# Changing a minibinder against a carboxymuconolactone decarboxylase family protein

Our target is a carboxymuconolactone decarboxylase family protein from Sphingomonadales.

Target sequence: MRLTEPRLAPLGDADLNPDQEAVLAGFRTGGRDYNIFRTFARDPAALKAFLVWGGHVLSNDNPLGARRREIAILRTGFLCKAGYEWARHVPIARHAGMSEAEIAAIKAGAGDPAWDEPDRALLTATDALVTDHFIDDAGWQALCAYFSEAERLALIFTVGQYTMVSMFLNSVGVQLDGDVTLDPDLVPRG

Starting binder: MRKISREEFERIVSRVVRALRRANGGGDFDDEDREFIVAVLVYNFKDEFDSEDDVREAVKDFLS

Predicted complex (target, then binder):
């Protein structure tokens, strides 16, 4: 979280045009009526396309599986200082079976002794993707030891997706919904 | 999250479909709209069903 208030506020019900109502209808009826979607709906065509692709990243079709996908997402959000992304994804990580100690270890990164070799390779590659936009030969070979071609591609796409989401959340100033709390390590610095 | 009845879910799908038809000027769905309807309903209702695939099948059956 980089801002204490939004630059672009989430759309209220009275502000929706037909295209915005159409893309928000499922969220409003489904109970995931979140600030991120009401803000994103300012470009309804973009939100429509985003959810088709973003839904794939979050689905059972992502070869990483729920636990490793959430490790990559949470690490990406932490490195991007995206408090909204972190807050939304911590409950998803818990549902995927991650302990509070494992979630905290994501903040420390690949060097934390809690990680086995596959998770360490995944975190190392995630950091490289976020900071250098490239996985070097050592990182790639470490991934090859544990992850299929499909899983390595999915890691790149998952990290790329949540880097873009982090840029959006941070720059627009999307504020937390009332059901989640901001991590104290990801608060705005004044 | 509570499980949703088949009837309640179909009413929700109908509302989403109706909103998209209104935005399209009453016209039929293209493939992009169909993919979006599936995606948004899976995202929002996956915890109300036994699996994501059950949500997909229910939406696709409704749209077929």
């Amino acid at each position: 979280m980089r801002l204490t208030e939004p630059r672009l506020a989430p759309l209220g019900d009275a502000d929706l045009n037909p295209d915005q109502e159409a893309v928000l209808a499922g969220f409003r009826t489904g109970g995931r009526d979140y600030n991120i979607f009401r803000t994103f709906a300012r470009d309804p065509a973009a939100l429509k396309a985003f959810l088709v692709w973003g839904g794939h990243v979050l689905s059972n079709d992502n070869p990483l599986g729920a636990r490793r996908r959430e490790i990559a997402i949470l690490r990406t959000g932490f490195l991007c200082k995206a408090g909204y992304e972190w807050a939304r994804h911590v409950p998803i990580a818990r549902h995927a079976g991650m302990s509070e100690a494992e979630i905290a270890a994501i903040k420390a990164g690949a060097g934390d002794p809690a990680w086995d070799e596959p998770d360490r390779a995944l975190l190392t590659a995630t950091d490289a993707l976020v900071t250098d936009h490239f996985i070097d030969d050592a990182g790639w070979q470490a991934l090859c030891a544990y992850f299929s071609e499909a899983e390595r591609l999915a890691l790149i796409f998952t990290v790329g997706q949540y880097t873009m989401v982090s840029m959006f959340l941070n720059s627009v100033g999307v504020q937390l919904d009332g059901d989640v709390t901001l991590d104290p390590d990801l608060v705005p610095r004044g | 999250m509570r499980k949703i009845s088949r009837e309640e879910f179909e009413r929700i799908v109908s509302r989403v479909v109706r909103a998209l038809r209104r935005a399209n000027g009453g016209g039929d769905f293209d493939d992009e709209d169909r993919e979006f309807i599936v995606a948004v309903l899976v995202y929002n209702f996956k915890d109300e069903f036994d699996s994501e695939d059950d949500v997909r099948e229910a939406v696709k059956d409704f749209l077929s």

Every structure and every effect on binding here is a computer prediction, not a measurement.

## 1. N44V

We begin in the binder's second helix with N44V, which is predicted to weaken binding. Asn44 rests against the target's Phe27, Gly30 and Arg32, while valine reaches only Phe27. The binder shifts, its Asp33 loses a salt bridge to target Lys48, and its Tyr43 lets go of target Arg32. A branched, nonpolar side chain seems to fit poorly here, so the starting design remains the current lead.

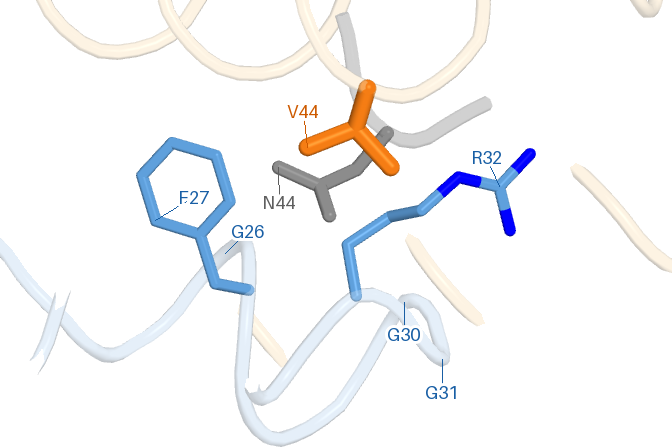
N44V beside target Gly26, Phe27, Gly30 and Arg32, with the old side chain in gray, the new one in orange and the target in blue. Dashes in these pictures mark polar contacts in a single prediction; the text goes by what most predictions agree on, which may be fewer bonds.

## 2. R22N

Over in the first helix, R22N leaves predicted binding about the same. Arg22 forms a salt bridge with target Glu21, whereas the shorter, neutral asparagine finds no lasting partner. Binder Asn44 meanwhile gains a backbone hydrogen bond to target Arg32. Either that compensates, or the salt bridge is worth little. We keep arginine.

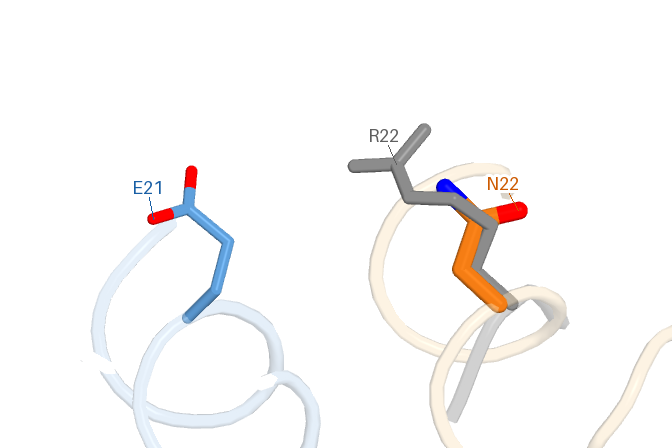
R22N near the target's Glu21.

## 3. V16A and R22F

Now take two first-helix changes together, V16A and R22F. The result is a large predicted loss. In the current lead, Val16 lies against target Ala25 and Arg22 pairs with target Glu21, but the mutant cannot be placed reliably on the target. Shrinking a hydrophobic contact could be responsible, as could swapping a charge for a bulky ring. We cannot separate the two, and we keep neither.

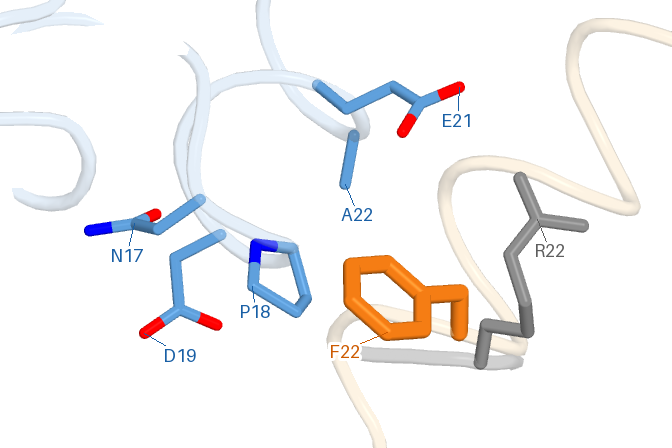
R22F near target Pro18, Glu21 and Ala22, with the mutant superimposed on the earlier design's position.

## 4. A19M and Y43L

Combining A19M in the first helix with Y43L in the second gives a far poorer predicted binder. Ala19 normally sits against target Ala22, while Tyr43 meets target Phe27, Arg32 and Phe37 and makes a backbone hydrogen bond to that arginine. No trustworthy complex emerges for the mutant. Methionine may crowd a close fit, or leucine may fail to cover what the aromatic ring covers. Both changes are dropped.

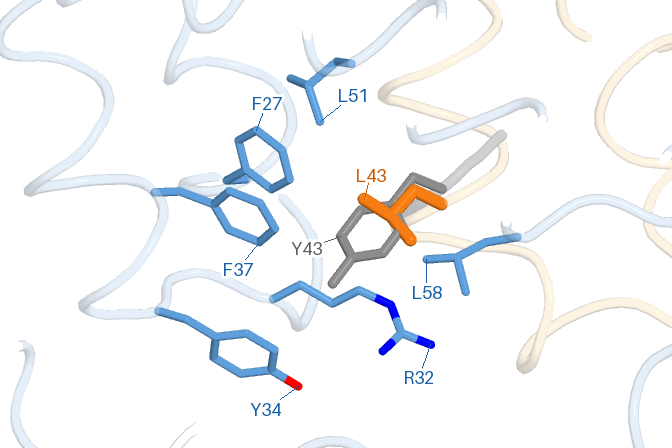
Y43L among target Phe27, Arg32, Phe37 and Leu58.

## 5. V16T

V16T, in the first helix, brings a predicted loss. Threonine has nearly valine's shape, with a hydroxyl replacing a methyl. Where Val16 sits snugly on target Ala25, Thr16 only grazes Ala25 and Gly26. The binder also moves: its Tyr43 leaves target Arg32 for Phe50 and Gly54, and its Val40 loses target Phe27. This spot probably prefers a nonpolar surface, and valine stays.

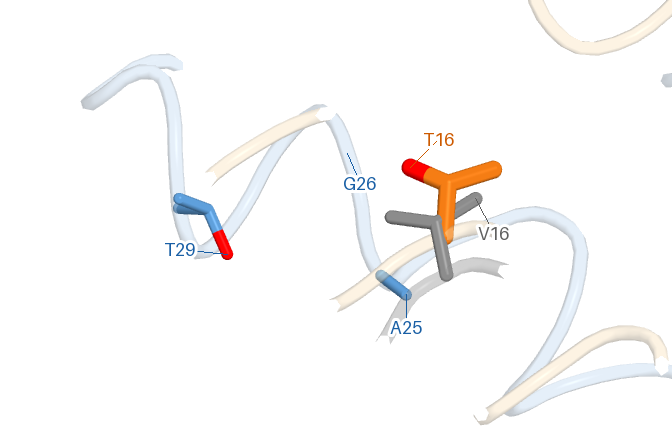
V16T beside target Ala25, Gly26 and Thr29.

## 6. F36W

Back in the second helix, F36W is predicted to weaken binding greatly. Phe36 nestles among target Val23, Lys48 and Leu51, whose hydrocarbon portions suit a phenyl ring. With tryptophan, the binder's placement becomes uncertain, so we have no new contacts to inspect. The fused double ring may simply be too wide for the space. We keep phenylalanine.

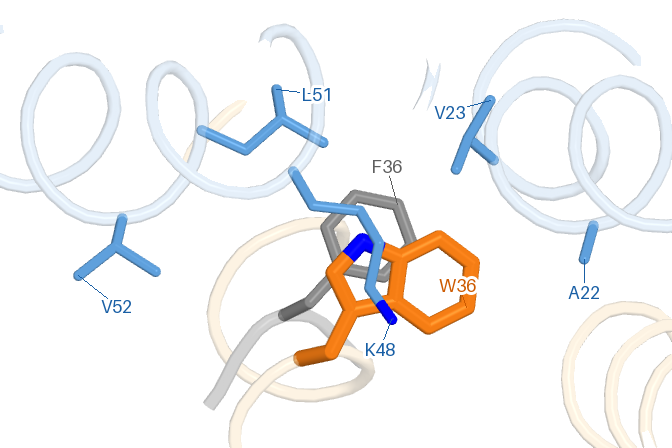
F36W among target Val23, Lys48 and Leu51.

## 7. F36I and V40S

The next mutant pairs F36I with V40S, one helical turn apart, and the predicted loss is again large. Val40 extends the hydrophobic face around Phe36 by touching target Gly26, Phe27 and Leu51. Isoleucine removes the flat ring, serine is small and polar, and no dependable bound arrangement remains. Eroding that face is the likely cause, though we cannot say which change matters more. Neither is retained.

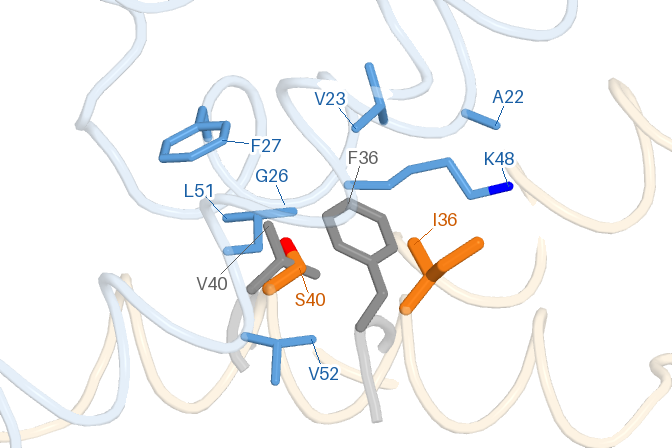
F36I and V40S facing target Val23, Gly26, Phe27, Lys48 and Leu51.

## 8. A39I

What about A39I, on the same helix? It makes a much poorer predicted binder. Ala39 meets target Leu51 and Val52 with just a methyl group, and the isoleucine mutant has no convincing position on the target. The helices probably approach too closely for a larger side chain, even a hydrophobic one. Alanine stays.

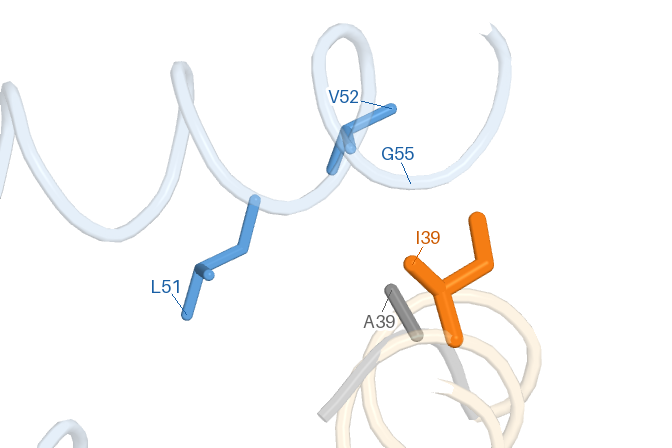
A39I next to target Leu51, Val52 and Gly55.

## 9. E32L

Near the start of the second helix, E32L gives a large predicted gain. Glu32 has no consistent target partner, whereas Leu32 lies against target Lys48. Remember that lysine carries its charge on a long hydrocarbon stem, which leucine may help to bury. Elsewhere, binder Asn44 gains a backbone hydrogen bond to target Arg32, and binder Ala39 loses touch with target Val52. This mutant becomes the current lead.

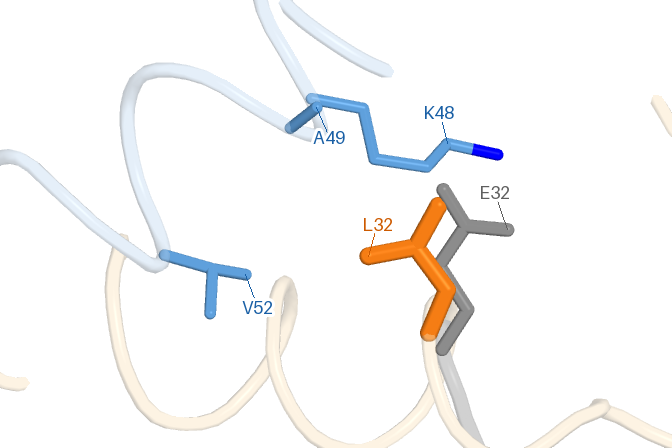
E32L beside target Lys48, Ala49 and Val52.

## 10. D47N

With Leu32 in place, D47N at the other end of that helix is predicted to weaken binding sharply. Asp47 forms a salt bridge with target Arg32. Asparagine is almost the same size but uncharged, and it holds on to nothing. Binder Tyr43 also loses its backbone hydrogen bond to that arginine. The negative charge appears to secure this target loop, so we keep aspartate.

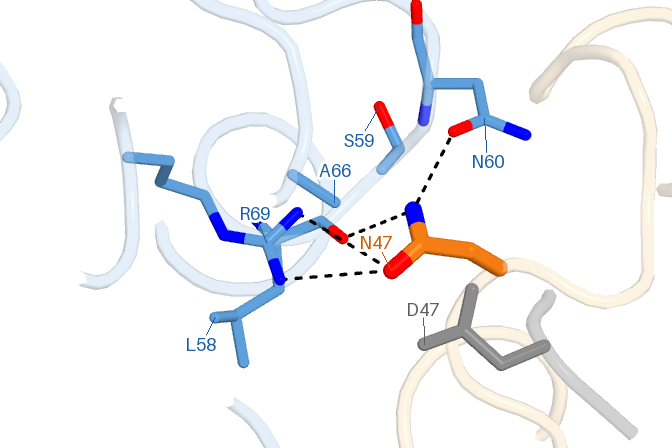
D47N near target Leu58, Ser59 and Asn60, with the old binder superimposed on the new position.

## 11. E52Y

In the third helix, E52Y yields a poorer predicted binder. Glu52 touches target Ser59 and Asn60 and hydrogen-bonds to the Asn60 backbone. Tyrosine instead meets target Gly55, His56 and Ser59, with a backbone hydrogen bond to Asp61. The first helix gains contacts, but binder Val40, Tyr43 and Asn44 lose target Leu51, Arg32 and Phe27, respectively. Accommodating the ring may loosen the center of the interface. The current lead stands.

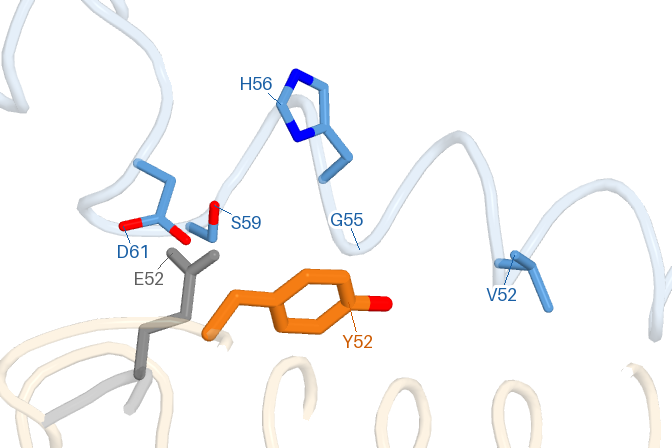
E52Y near target Gly55, His56, Ser59 and Asp61, with the old binder overlaid on the new position.

## 12. R15H and E52T

Next come R15H in the first helix and E52T in the third, together a predicted loss. Arg15 only brushes target Thr29, while histidine rests on it and makes a hydrogen bond. Thr52 trades target Ser59 and Asn60 for hydrogen bonding to Asp61. However, binder Val16, Leu32 and Glu35 come away from target Ala25, Lys48 and Val52. The new bonds apparently fail to repay what is lost, though neither change can be blamed alone. We drop both.

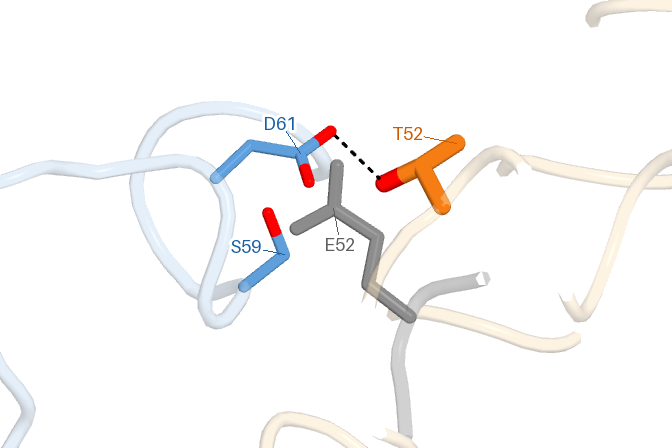
E52T near target Ser59 and Asp61, with the old binder overlaid on the new position.

## 13. E35I

A large predicted loss follows from E35I in the second helix. Both glutamate and isoleucine touch target Val52, so the contacts do not explain it. One possibility is that a bulky side chain branching close to the backbone sits awkwardly here. We leave this change behind.

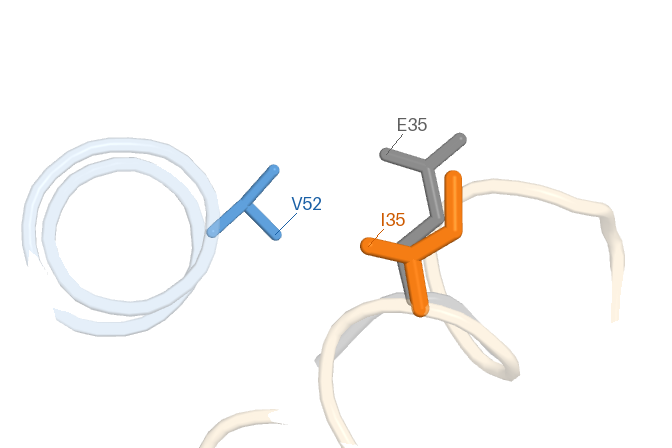
E35I beside the target's Val52.

## 14. L20F

Returning to the first helix, L20F is predicted to strengthen binding. Leu20 contacts target Ala22, and phenylalanine keeps that contact while also reaching Val23. The broader ring plausibly covers more of the nonpolar patch that binder Phe36 also touches. The current lead now carries L20F and E32L.

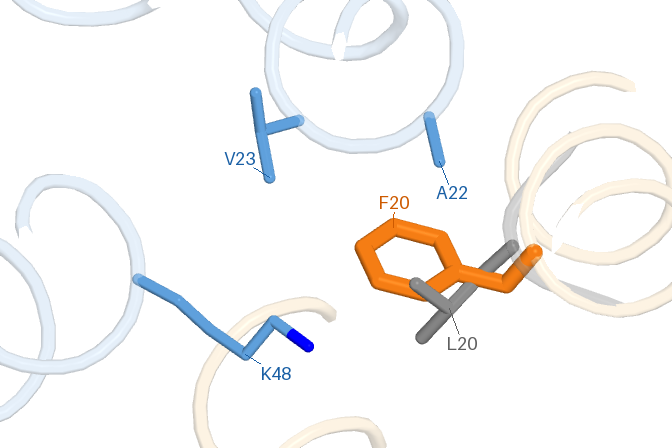
L20F near target Ala22, Val23 and Lys48.

## 15. R22K

Two residues along, R22K makes no appreciable difference to predicted binding. In the current lead, Arg22 no longer has a stable target contact, and lysine has none either. Binder Tyr43 loses contact with target Leu58, at no evident cost. Exchanging one positive side chain for another seems unimportant here, and we stay with arginine.

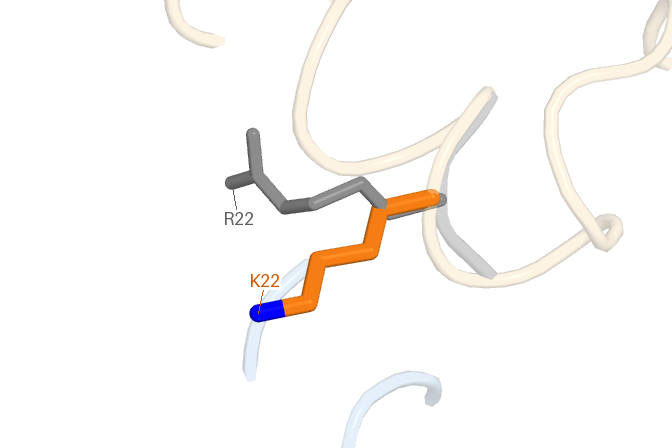
R22K, with no target residue near enough to show.

## 16. F36Y and E48R

Now we combine F36Y and E48R, both in the second helix, and get a better predicted binder. Tyr36 keeps phenylalanine's contacts with target Val23, Lys48 and Leu51 and adds a hydrogen bond to the Val23 backbone, although binder Ala39 loses target Leu51. Binder position 48 has no persistent partner before or after. The new hydroxyl is a tempting explanation, but the charge reversal could act at a distance or through the binder's fold. Both changes enter the current lead.

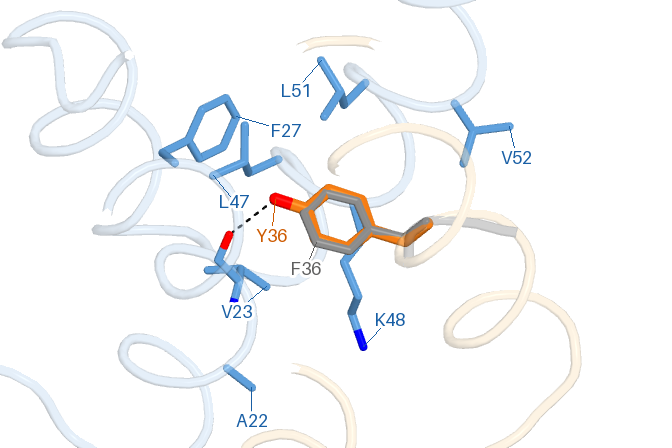
F36Y among target Val23, Phe27, Lys48 and Leu51.

## 17. E35A

With E35A, in the same helix, predicted binding is essentially unchanged. Glutamate now only skims target Val52, as does alanine, while binder Leu32 and Tyr36 pick up target Lys48 and Leu47, respectively. The charge seems dispensable, which suggests that isoleucine's problem here is its shape, although the lead has changed between the two tests. We keep glutamate.

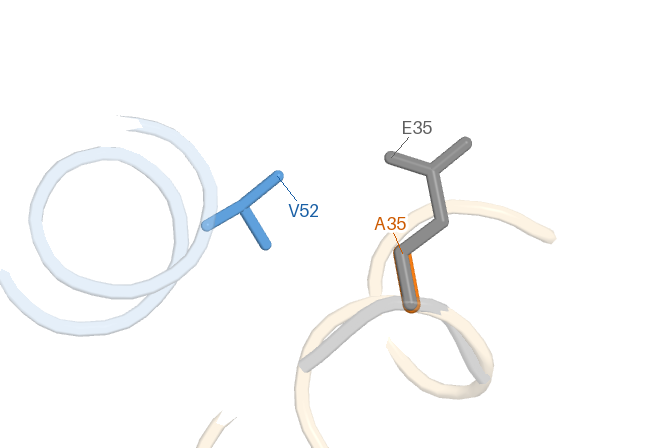
E35A beside the target's Val52.

## What this target wants from a binder

The best design carries L20F, E32L, F36Y and E48R, and it is a far better predicted binder than the one we start with.

Final binder: MRKISREEFERIVSRVVRAFRRANGGGDFDDLDREYIVAVLVYNFKDRFDSEDDVREAVKDFLS

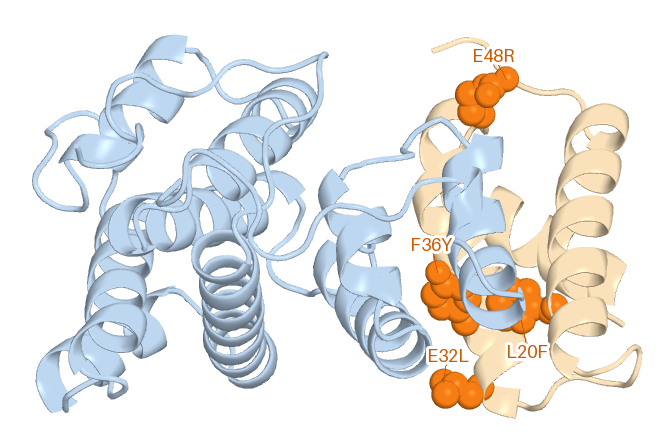
The whole final complex, with the target in pale blue, the binder in pale orange and the side chains that differ from the start as orange spheres.

The predictions favor a closely fitted, largely hydrophobic face on the binder's second helix. Position 36 suits a single aromatic ring among target Val23, Lys48 and Leu51, where tyrosine can also bond to the backbone, though its gain is seen only alongside E48R. Small Ala39, nonpolar Val40 and aromatic Tyr43 continue that face, with the last two tested only in paired changes. Leucine is favored at binder position 32, even though its contact with target Lys48 does not persist in the final model.

Around this core, the predictions favor particular polar partners: binder Asn44 by target Gly26 and Phe27, negative Asp47 opposite target Arg32, and Glu52 at target Ser59 and Asn60. Binder Asp33 pairs with target Lys48 but is never varied. The first helix does best with nonpolar Val16 against target Ala25 and aromatic Phe20 over target Ala22 and Val23.

The predicted losses tell us what to avoid in the binder: tryptophan at 36, isoleucine at 35 or 39, valine at 44, a polar group at 16, a neutral amide at 47 and tyrosine at 52. Adding hydrophobic surface or a hydrogen bond appears to help only when the rest of the interface keeps its fit.